The target is a histone acetyltransferase Rv0428c-like SH3 domain-containing protein from Miniimonas, possibly just one domain of it. The site combines its N-terminal loop with a largely hydrophobic patch of strands, bordered by an arginine and a lysine.

Target sequence: MEEPLRAGDRVVLRYRLSEAEVAAAPDGPHLTDVVGVLTQVGADAVVVDSRRGPVTVARSAVVLAKRLPPALPRC

The binder is a 114-residue nanobody that starts as: DVQLQESGGGLVQAGGSLRLSCAASGSSSFAGDRGWWRQAPGKEREFVARIDFFGLTTLADSVKGRFTISIDSAENTLALQMNRLKPEDTAVYYCFAKGGSEYWGQGTQVTVSS

Folding the sequences together gives this model.
Amino acid sequence: MEEPLRAGDRVVLRYRLSEAEVAAAPDGPHLTDVVGVLTQVGADAVVVDSRRGPVTVARSAVVLAKRLPPALPRC
Amino acid sequence: DVQLQESGGGLVQAGGSLRLSCAASGSSSFAGDRGWWRQAPGKEREFVARIDFFGLTTLADSVKGRFTISIDSAENTLALQMNRLKPEDTAVYYCFAKGGSEYWGQGTQVTVSS
Repeated sequence: MEEPLRAGDRVVLRYRLSEAEVAAAPDGPHLTDVVGVLTQVGADAVVVDSRRGPVTVARSAVVLAKRLPPALPRC
Repeated sequence: DVQLQESGGGLVQAGGSLRLSCAASGSSSFAGDRGWWRQAPGKEREFVARIDFFGLTTLADSVKGRFTISIDSAENTLALQMNRLKPEDTAVYYCFAKGGSEYWGQGTQVTVSS
């Protein structure tokens, strides 16, 4: 069993989009991924600092989560 | 593929303690949603405790204050510490892990006597 994800970890989260997000793009996906550094872990939501800025994800919406290795230098 | 194996079950007197462990093999790098369910004879399976992807714990009302769920990263196991055991805690205890798929252990018997 891996330790829980915590602030400072680089992660990938797969989560269900909210009703508002689905309504804004009805032809789009109902699940999506975010990759980045986990910056906050709250009782109801977590925040991932992605390349496109911070993304807030409801904790209950997360369907998959995984710790990633630190980002490697780009070639 | 993840395989789960429980250990630590047994017979204990009321008021006693047991510590269950659940070992994962296979793709064990996953920090998934993990926990324990139990099933007593003639009853539906009952939620006991869960630790989520981020370390937040949830316990059933019937076990709050008596049971503790934790991860032992050195042993790569999920643990359930059961204190102040009661006869109504008698059940088969199942470990589960969930990520993209759900995985369940075979179960370990816990029997709490008089």

Numbering runs sequentially along each chain and follows no antibody scheme. Every structure and every change in binding here is computed, not measured.

## Positions 30 and 32

The first design changes F to M at position 30 and G to L at position 32, both in CDR1. F30 grazes target E2 and A65, while G32 has no steady contact. Gain, loss, or wash?

A predicted wash, so the starting sequence remains the working design. M30 meets target L64, L32 meets target M1, and binder A31 gains a backbone hydrogen bond to target A65. Binder R50 also comes near target R59, and their like charges may offset the gains.

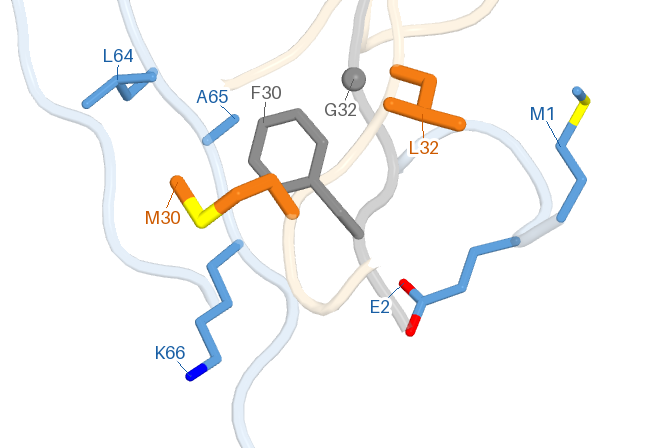
F to M at position 30 and G to L at position 32, with old side chains gray, new ones orange, and target residues including M1 and L64 blue. The close-ups each come from a single predicted structure, whose polar contacts are dashed; the text counts only contacts that most of the models share.

## Methionine at 54

In CDR2, F54 sits against target L5, L13, L38, V46 and V62. How does F to M at position 54 affect recognition?

Predicted recognition looks essentially the same. M54 keeps target L5 and L38 and trades the others for R6, V41 and R59. A flexible hydrophobic chain seems a fair substitute for the ring, but the working design keeps F54.

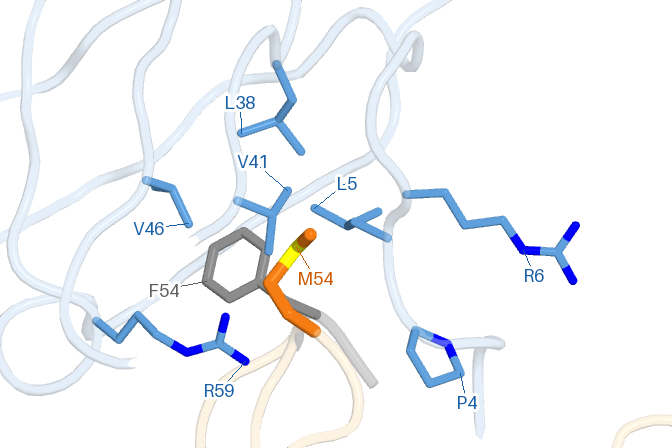
F to M at position 54, near target L5, L38 and V41.

## Asparagine at 34

R34 in CDR1 lies against target M1 and hydrogen-bonds to the backbone of target E2. Verdict on R to N at position 34?

Detrimental, by prediction. The variant cannot be placed reliably on the target, so its contacts are unknown. Asparagine may be too short and polar to cover target M1.

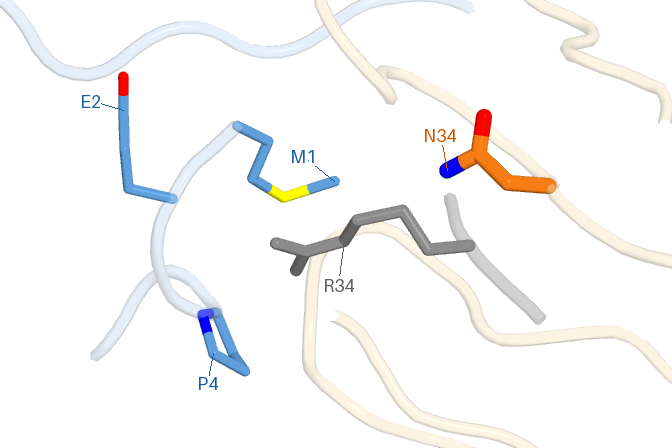
R to N at position 34, near target M1, E2 and P4.

## Alanine at 29

S29 in CDR1 only brushes target E2 and K66. Quick check on S to A at position 29: gain, loss, or wash?

The prediction is a wash. A29 skims target E2 and A65, suggesting that the serine hydroxyl contributes little.

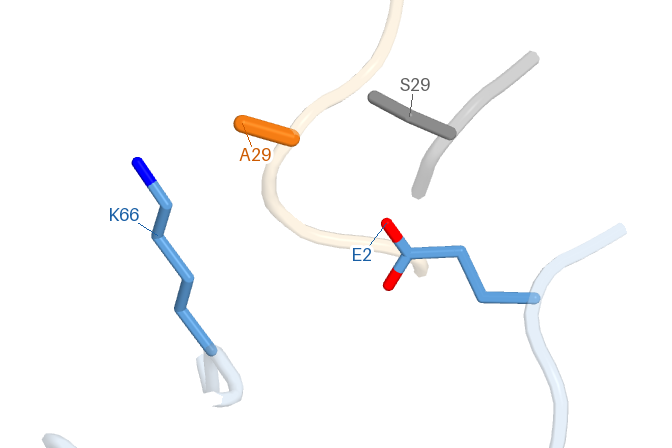
S to A at position 29 near target E2 and K66, with the old binder laid onto the new pose.

## Asparagine at 31

Binder A31 rests against target L5. What does A to N at position 31 do to recognition?

Modelled recognition hardly moves. N31 makes only glancing contact with target E2, L5 and A65, and its amide apparently finds no lasting partner.

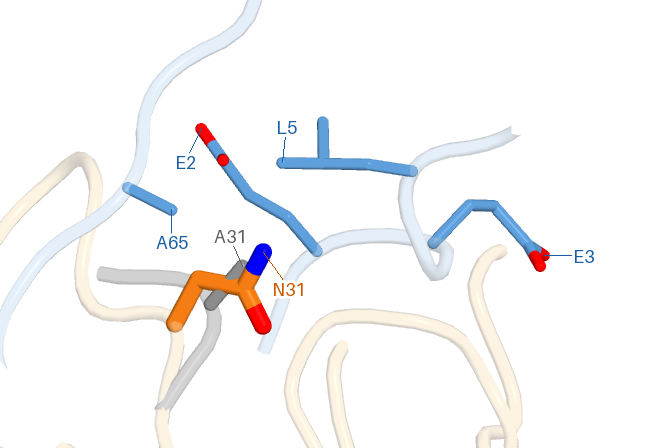
A to N at position 31 near target L5 and A65, with the old binder laid onto the new pose.

## Leucine at 29

Back to binder S29, at the fringe of target E2 and K66. Verdict on S to L at position 29?

Neutral in the prediction. L29 makes no steady target contact, so its extra hydrophobic surface probably goes unused.

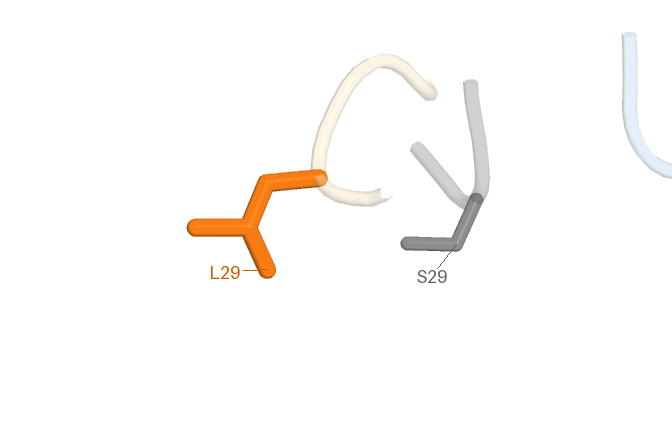
S to L at position 29, with the old binder laid onto the new pose and no target residue close enough to draw.

## Tyrosine at 54

F to Y at position 54 adds a hydroxyl to the ring that sits among target L5, L13, L38, V46 and V62. How does recognition respond?

It is predicted to suffer, and no dependable binding arrangement emerges. A likely cause is the cost of burying a polar group among hydrocarbon side chains.

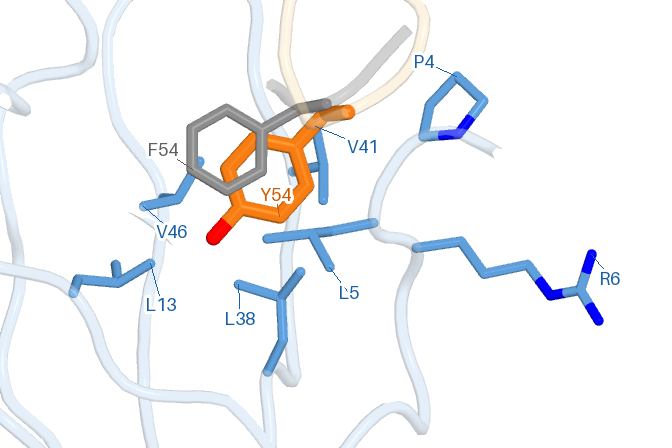
F to Y at position 54 near target L5, L13 and L38, with the variant laid onto the earlier design's pose.

## Positions 34 and 53

This design pairs R to M at position 34 with F to I at position 53. R34 contacts target M1 and E2. F53, in CDR2, lies along target V62 through A65 and shares a backbone hydrogen bond with target L5. The verdict?

Computed to be detrimental. The complex is too uncertain to read, and neither mutation can be blamed alone.

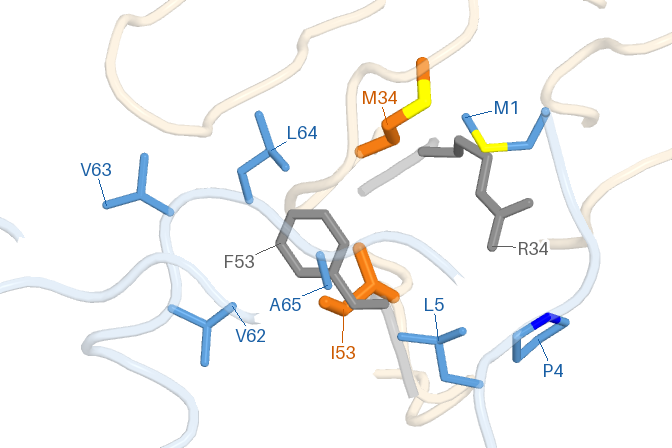
R to M at position 34 and F to I at position 53, near target M1, L5 and V62 through A65.

## Positions 32 and 34

Now G to L at position 32 accompanies R to M at position 34. G32 has no steady partner, while R34 touches target M1 and E2. Gain, loss, or wash?

A predicted gain, and both mutations enter the working design. M34 keeps the contact with target M1 but loses the hydrogen bond to E2, and L32 has no steady contact. Binder A31 now meets target A65 and forms a backbone hydrogen bond with it, while binder F53 leaves target L64.

That new bond also appears in the earlier design containing L32, hinting that replacing glycine reshapes CDR1. Still, the credit belongs to the pair.

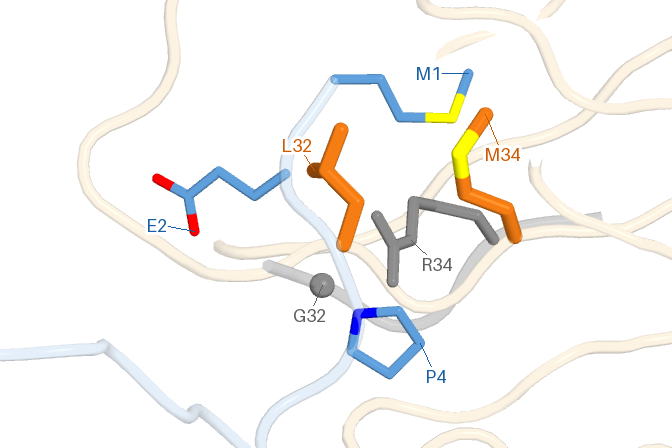
G to L at position 32 and R to M at position 34, near target M1, E2 and P4.

## Serine at 53

The binder's F53 ring now covers target V62, V63 and A65. What does F to S at position 53 mean for recognition?

Predicted recognition suffers. The backbone bond to target L5 survives and binder L56 picks up target V41, but the ring's contacts vanish. Serine is probably too small or polar for these surroundings.

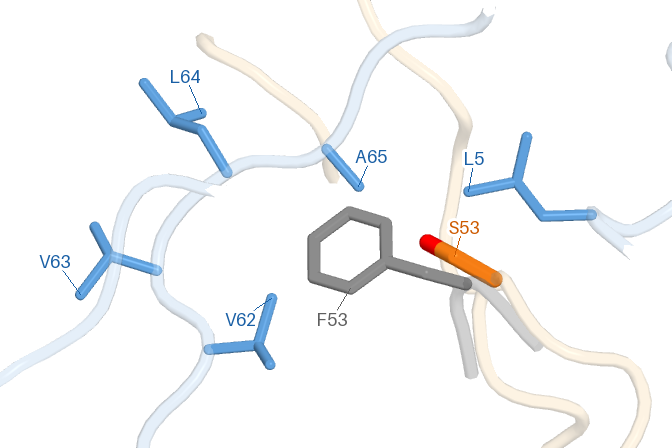
F to S at position 53, near target L5 and V62 through A65.

## Positions 29 and 53

Binder S29 brushes target K66, and binder F53 contacts target L5, V62, V63 and A65. Verdict on S to Y at position 29 plus F to I at position 53?

Strongly detrimental, by prediction. Without a trustworthy model of the complex, contacts cannot explain the drop or divide the blame.

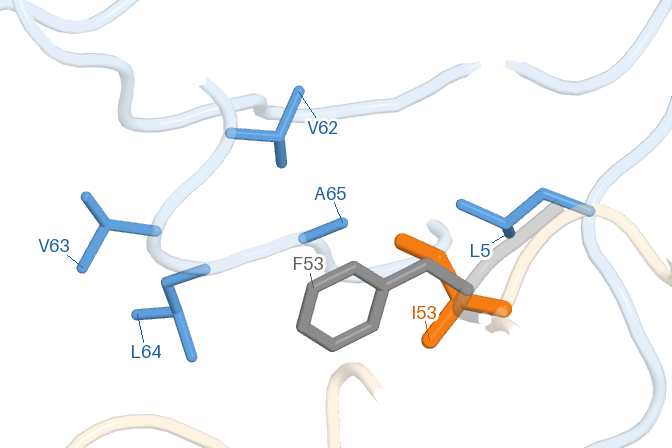
F to I at position 53, one of the two mutations, near target L5 and V62 through A65.

## Methionine at 30

In the working design, F30 leans on target L64. Is F to M at position 30 a gain, a loss, or a wash?

A computed wash, so F30 stays. M30 holds the same contact, suggesting that either hydrophobic side chain serves. Elsewhere, binder G100 gains a backbone bond to target V63 and binder A31 meets target L5, while binder L78 loses target M1.

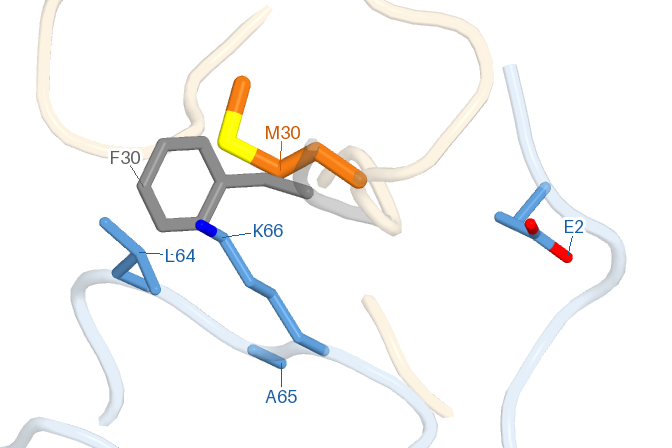
F to M at position 30, near target L64 and K66.

## Isoleucine at 53

Here F to I at position 53 comes alone, removing the ring that lies against target V62, V63 and A65. How does recognition fare?

It looks essentially the same in the prediction, and F53 stays. I53 loses those contacts but keeps the backbone bond to target L5, which binder A31 now touches too. Serine loses the same contacts and does worse, so hydrophobic bulk may matter more than the ring itself.

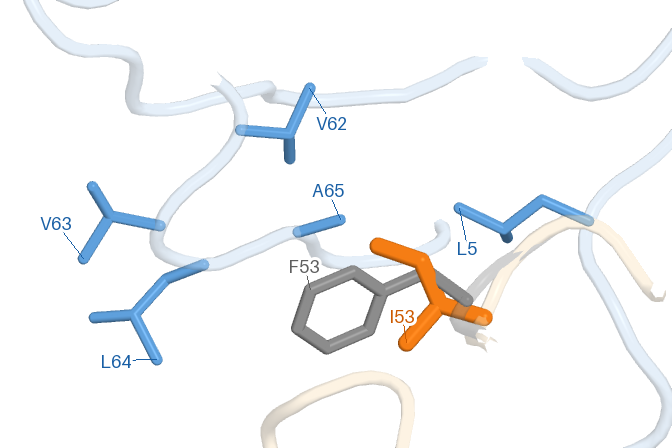
F to I at position 53, near target L5, V62 and A65.

## Phenylalanine at 56

L56 in CDR2 rests against just one target residue, R59. Verdict on L to F at position 56?

Predicted to be beneficial, and F56 joins the working design. It keeps target R59 and reaches V41, G42 and A43, while binder F53 regains target L64. A broad, flat ring plausibly suits this stretch, where small residues leave the target's backbone accessible.

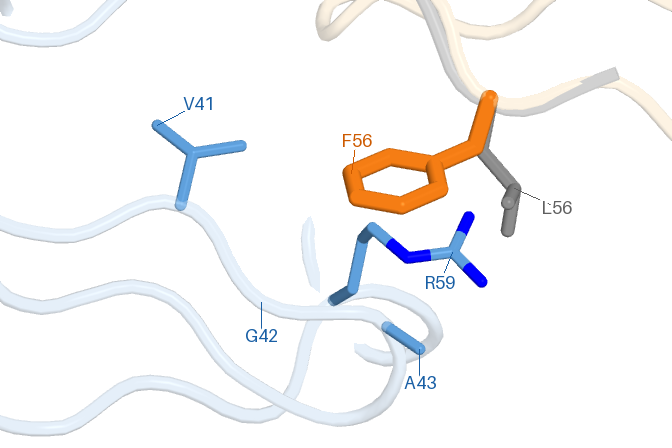
L to F at position 56, near target V41, G42, A43 and R59.

## Tyrosine at 29

Binder S29 still only grazes target K66. Quick check on S to Y at position 29 by itself: gain, loss, or wash?

A predicted loss. Y29 makes fuller contact with target K66, so the contacts do not explain the result.

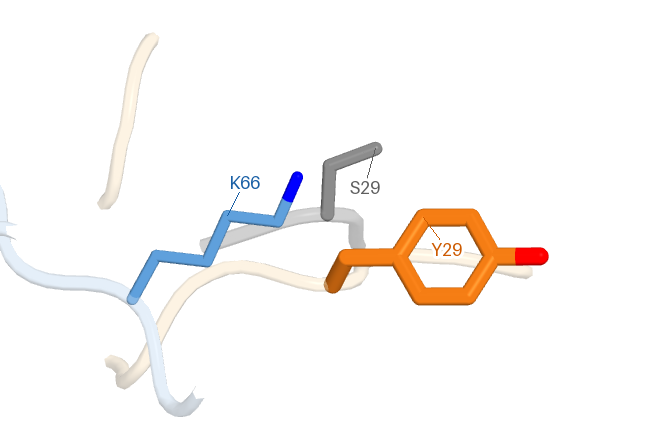
S to Y at position 29, beside target K66.

## Positions 56 and 99

This design combines F to S at position 56 with G to L at position 99. F56 covers target V41, G42, A43 and R59, while G99 in CDR3 skims target V63 and L64. What happens to recognition?

It suffers in the model. S56 retains only a light touch on target R59. L99 meets target L64, binder F30 shifts from there to target K66, and binder G100 gains a backbone bond to target V63. Losing the ring is the likelier cause, though neither mutation is tested alone.

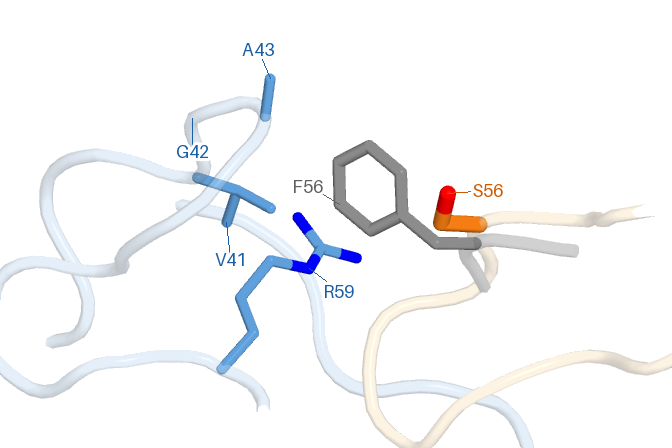
F to S at position 56, one of the two mutations, near target V41, G42, A43 and R59.

## Threonine at 29

S to T at position 29 adds a methyl group to the serine that brushes target K66. The verdict?

Neutral, as computed, so S29 stays. T29 settles against target K66, a contact that seems to offer little from this position.

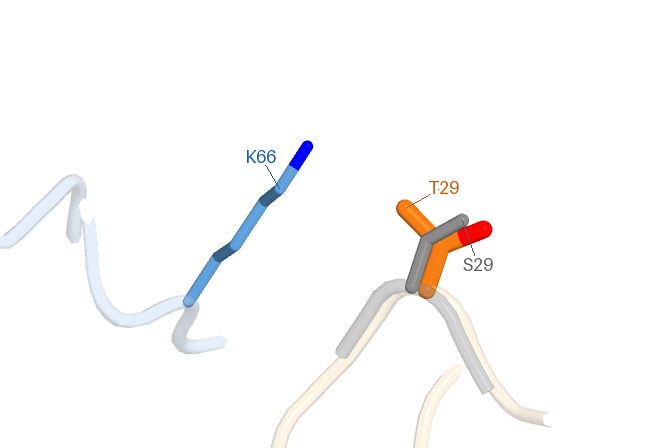
S to T at position 29, beside target K66.

## Aspartate at 54

Binder F54 now contacts target L5, L13, L38, V41, V46, R59 and V62. Is F to D at position 54 a gain, a loss, or a wash?

A large predicted loss, with no reliable placement of the binder. Aspartate removes the hydrophobic bulk and probably puts a charge into a greasy pocket, a cost that nearby target R59 apparently cannot repay.

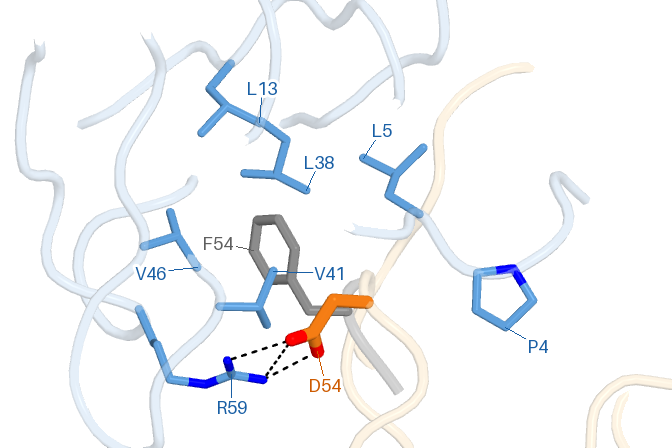
F to D at position 54, near target L5, L13, L38 and R59.

## Position 53 alongside F56

With F56 in place, binder F53 lies along target V62 through A65 and keeps its backbone bond to target L5. How does F to I at position 53 affect recognition in this setting?

Predicted recognition improves, and I53 is carried forward. It gives up the ring's contacts but now presses against target L5 as well as bonding to its backbone. Binder F30 also gains target K66. The same mutation is neutral when the binder has L56, so F56 may seat CDR2 in a way that favors isoleucine.

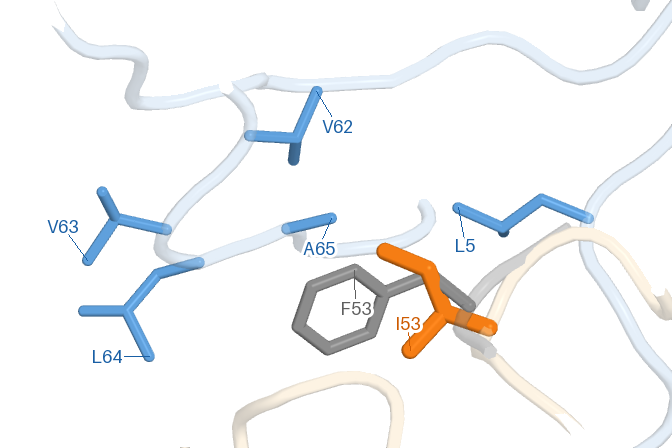
F to I at position 53 in the F56 design, near target L5 and V62 through A65.

## The resulting design

The best design overall is: DVQLQESGGGLVQAGGSLRLSCAASGSSSFALDMGWWRQAPGKEREFVARIDIFGFTTLADSVKGRFTISIDSAENTLALQMNRLKPEDTAVYYCFAKGGSEYWGQGTQVTVSS

It carries G to L at position 32, R to M at position 34, F to I at position 53 and L to F at position 56. Its predicted binding is far better than the starting design's, and confidence in the modelled interface is moderate.

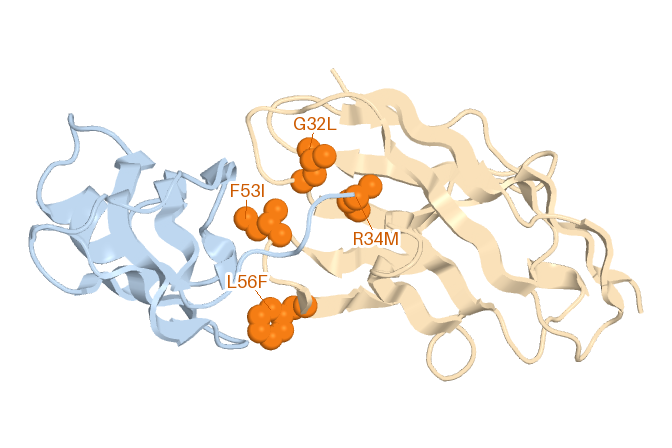
The final complex, with the target pale blue, the binder pale orange and side chains that differ from the start as orange spheres.

## What this target wants

The predictions favor a hydrophobic CDR2. Binder position 54 needs a sizeable nonpolar side chain, F or M, for the pocket around target L5 and L38. Position 56 does best with a ring spanning target V41 through A43 and R59. Position 53 bonds through its backbone to target L5 and prefers hydrophobic bulk, with I ahead once F56 is present.

In CDR1, the favored arrangement pairs L32 with M34, which touches target M1. Binder A31 bonds to the backbone of target A65, and F or M at position 30 covers target L64. Binder D52 forms a salt bridge with target R59, and framework residues I71, S73, N76 and L78 hold the target's N-terminal loop, though no design tests these positions.

The predictions argue against Y or D at binder position 54, S at 53, N at 34 and Y at 29, and probably S at 56. They also favor judging each mutation in context, since extra contacts do not always help and a neutral change can become useful once a neighbor changes.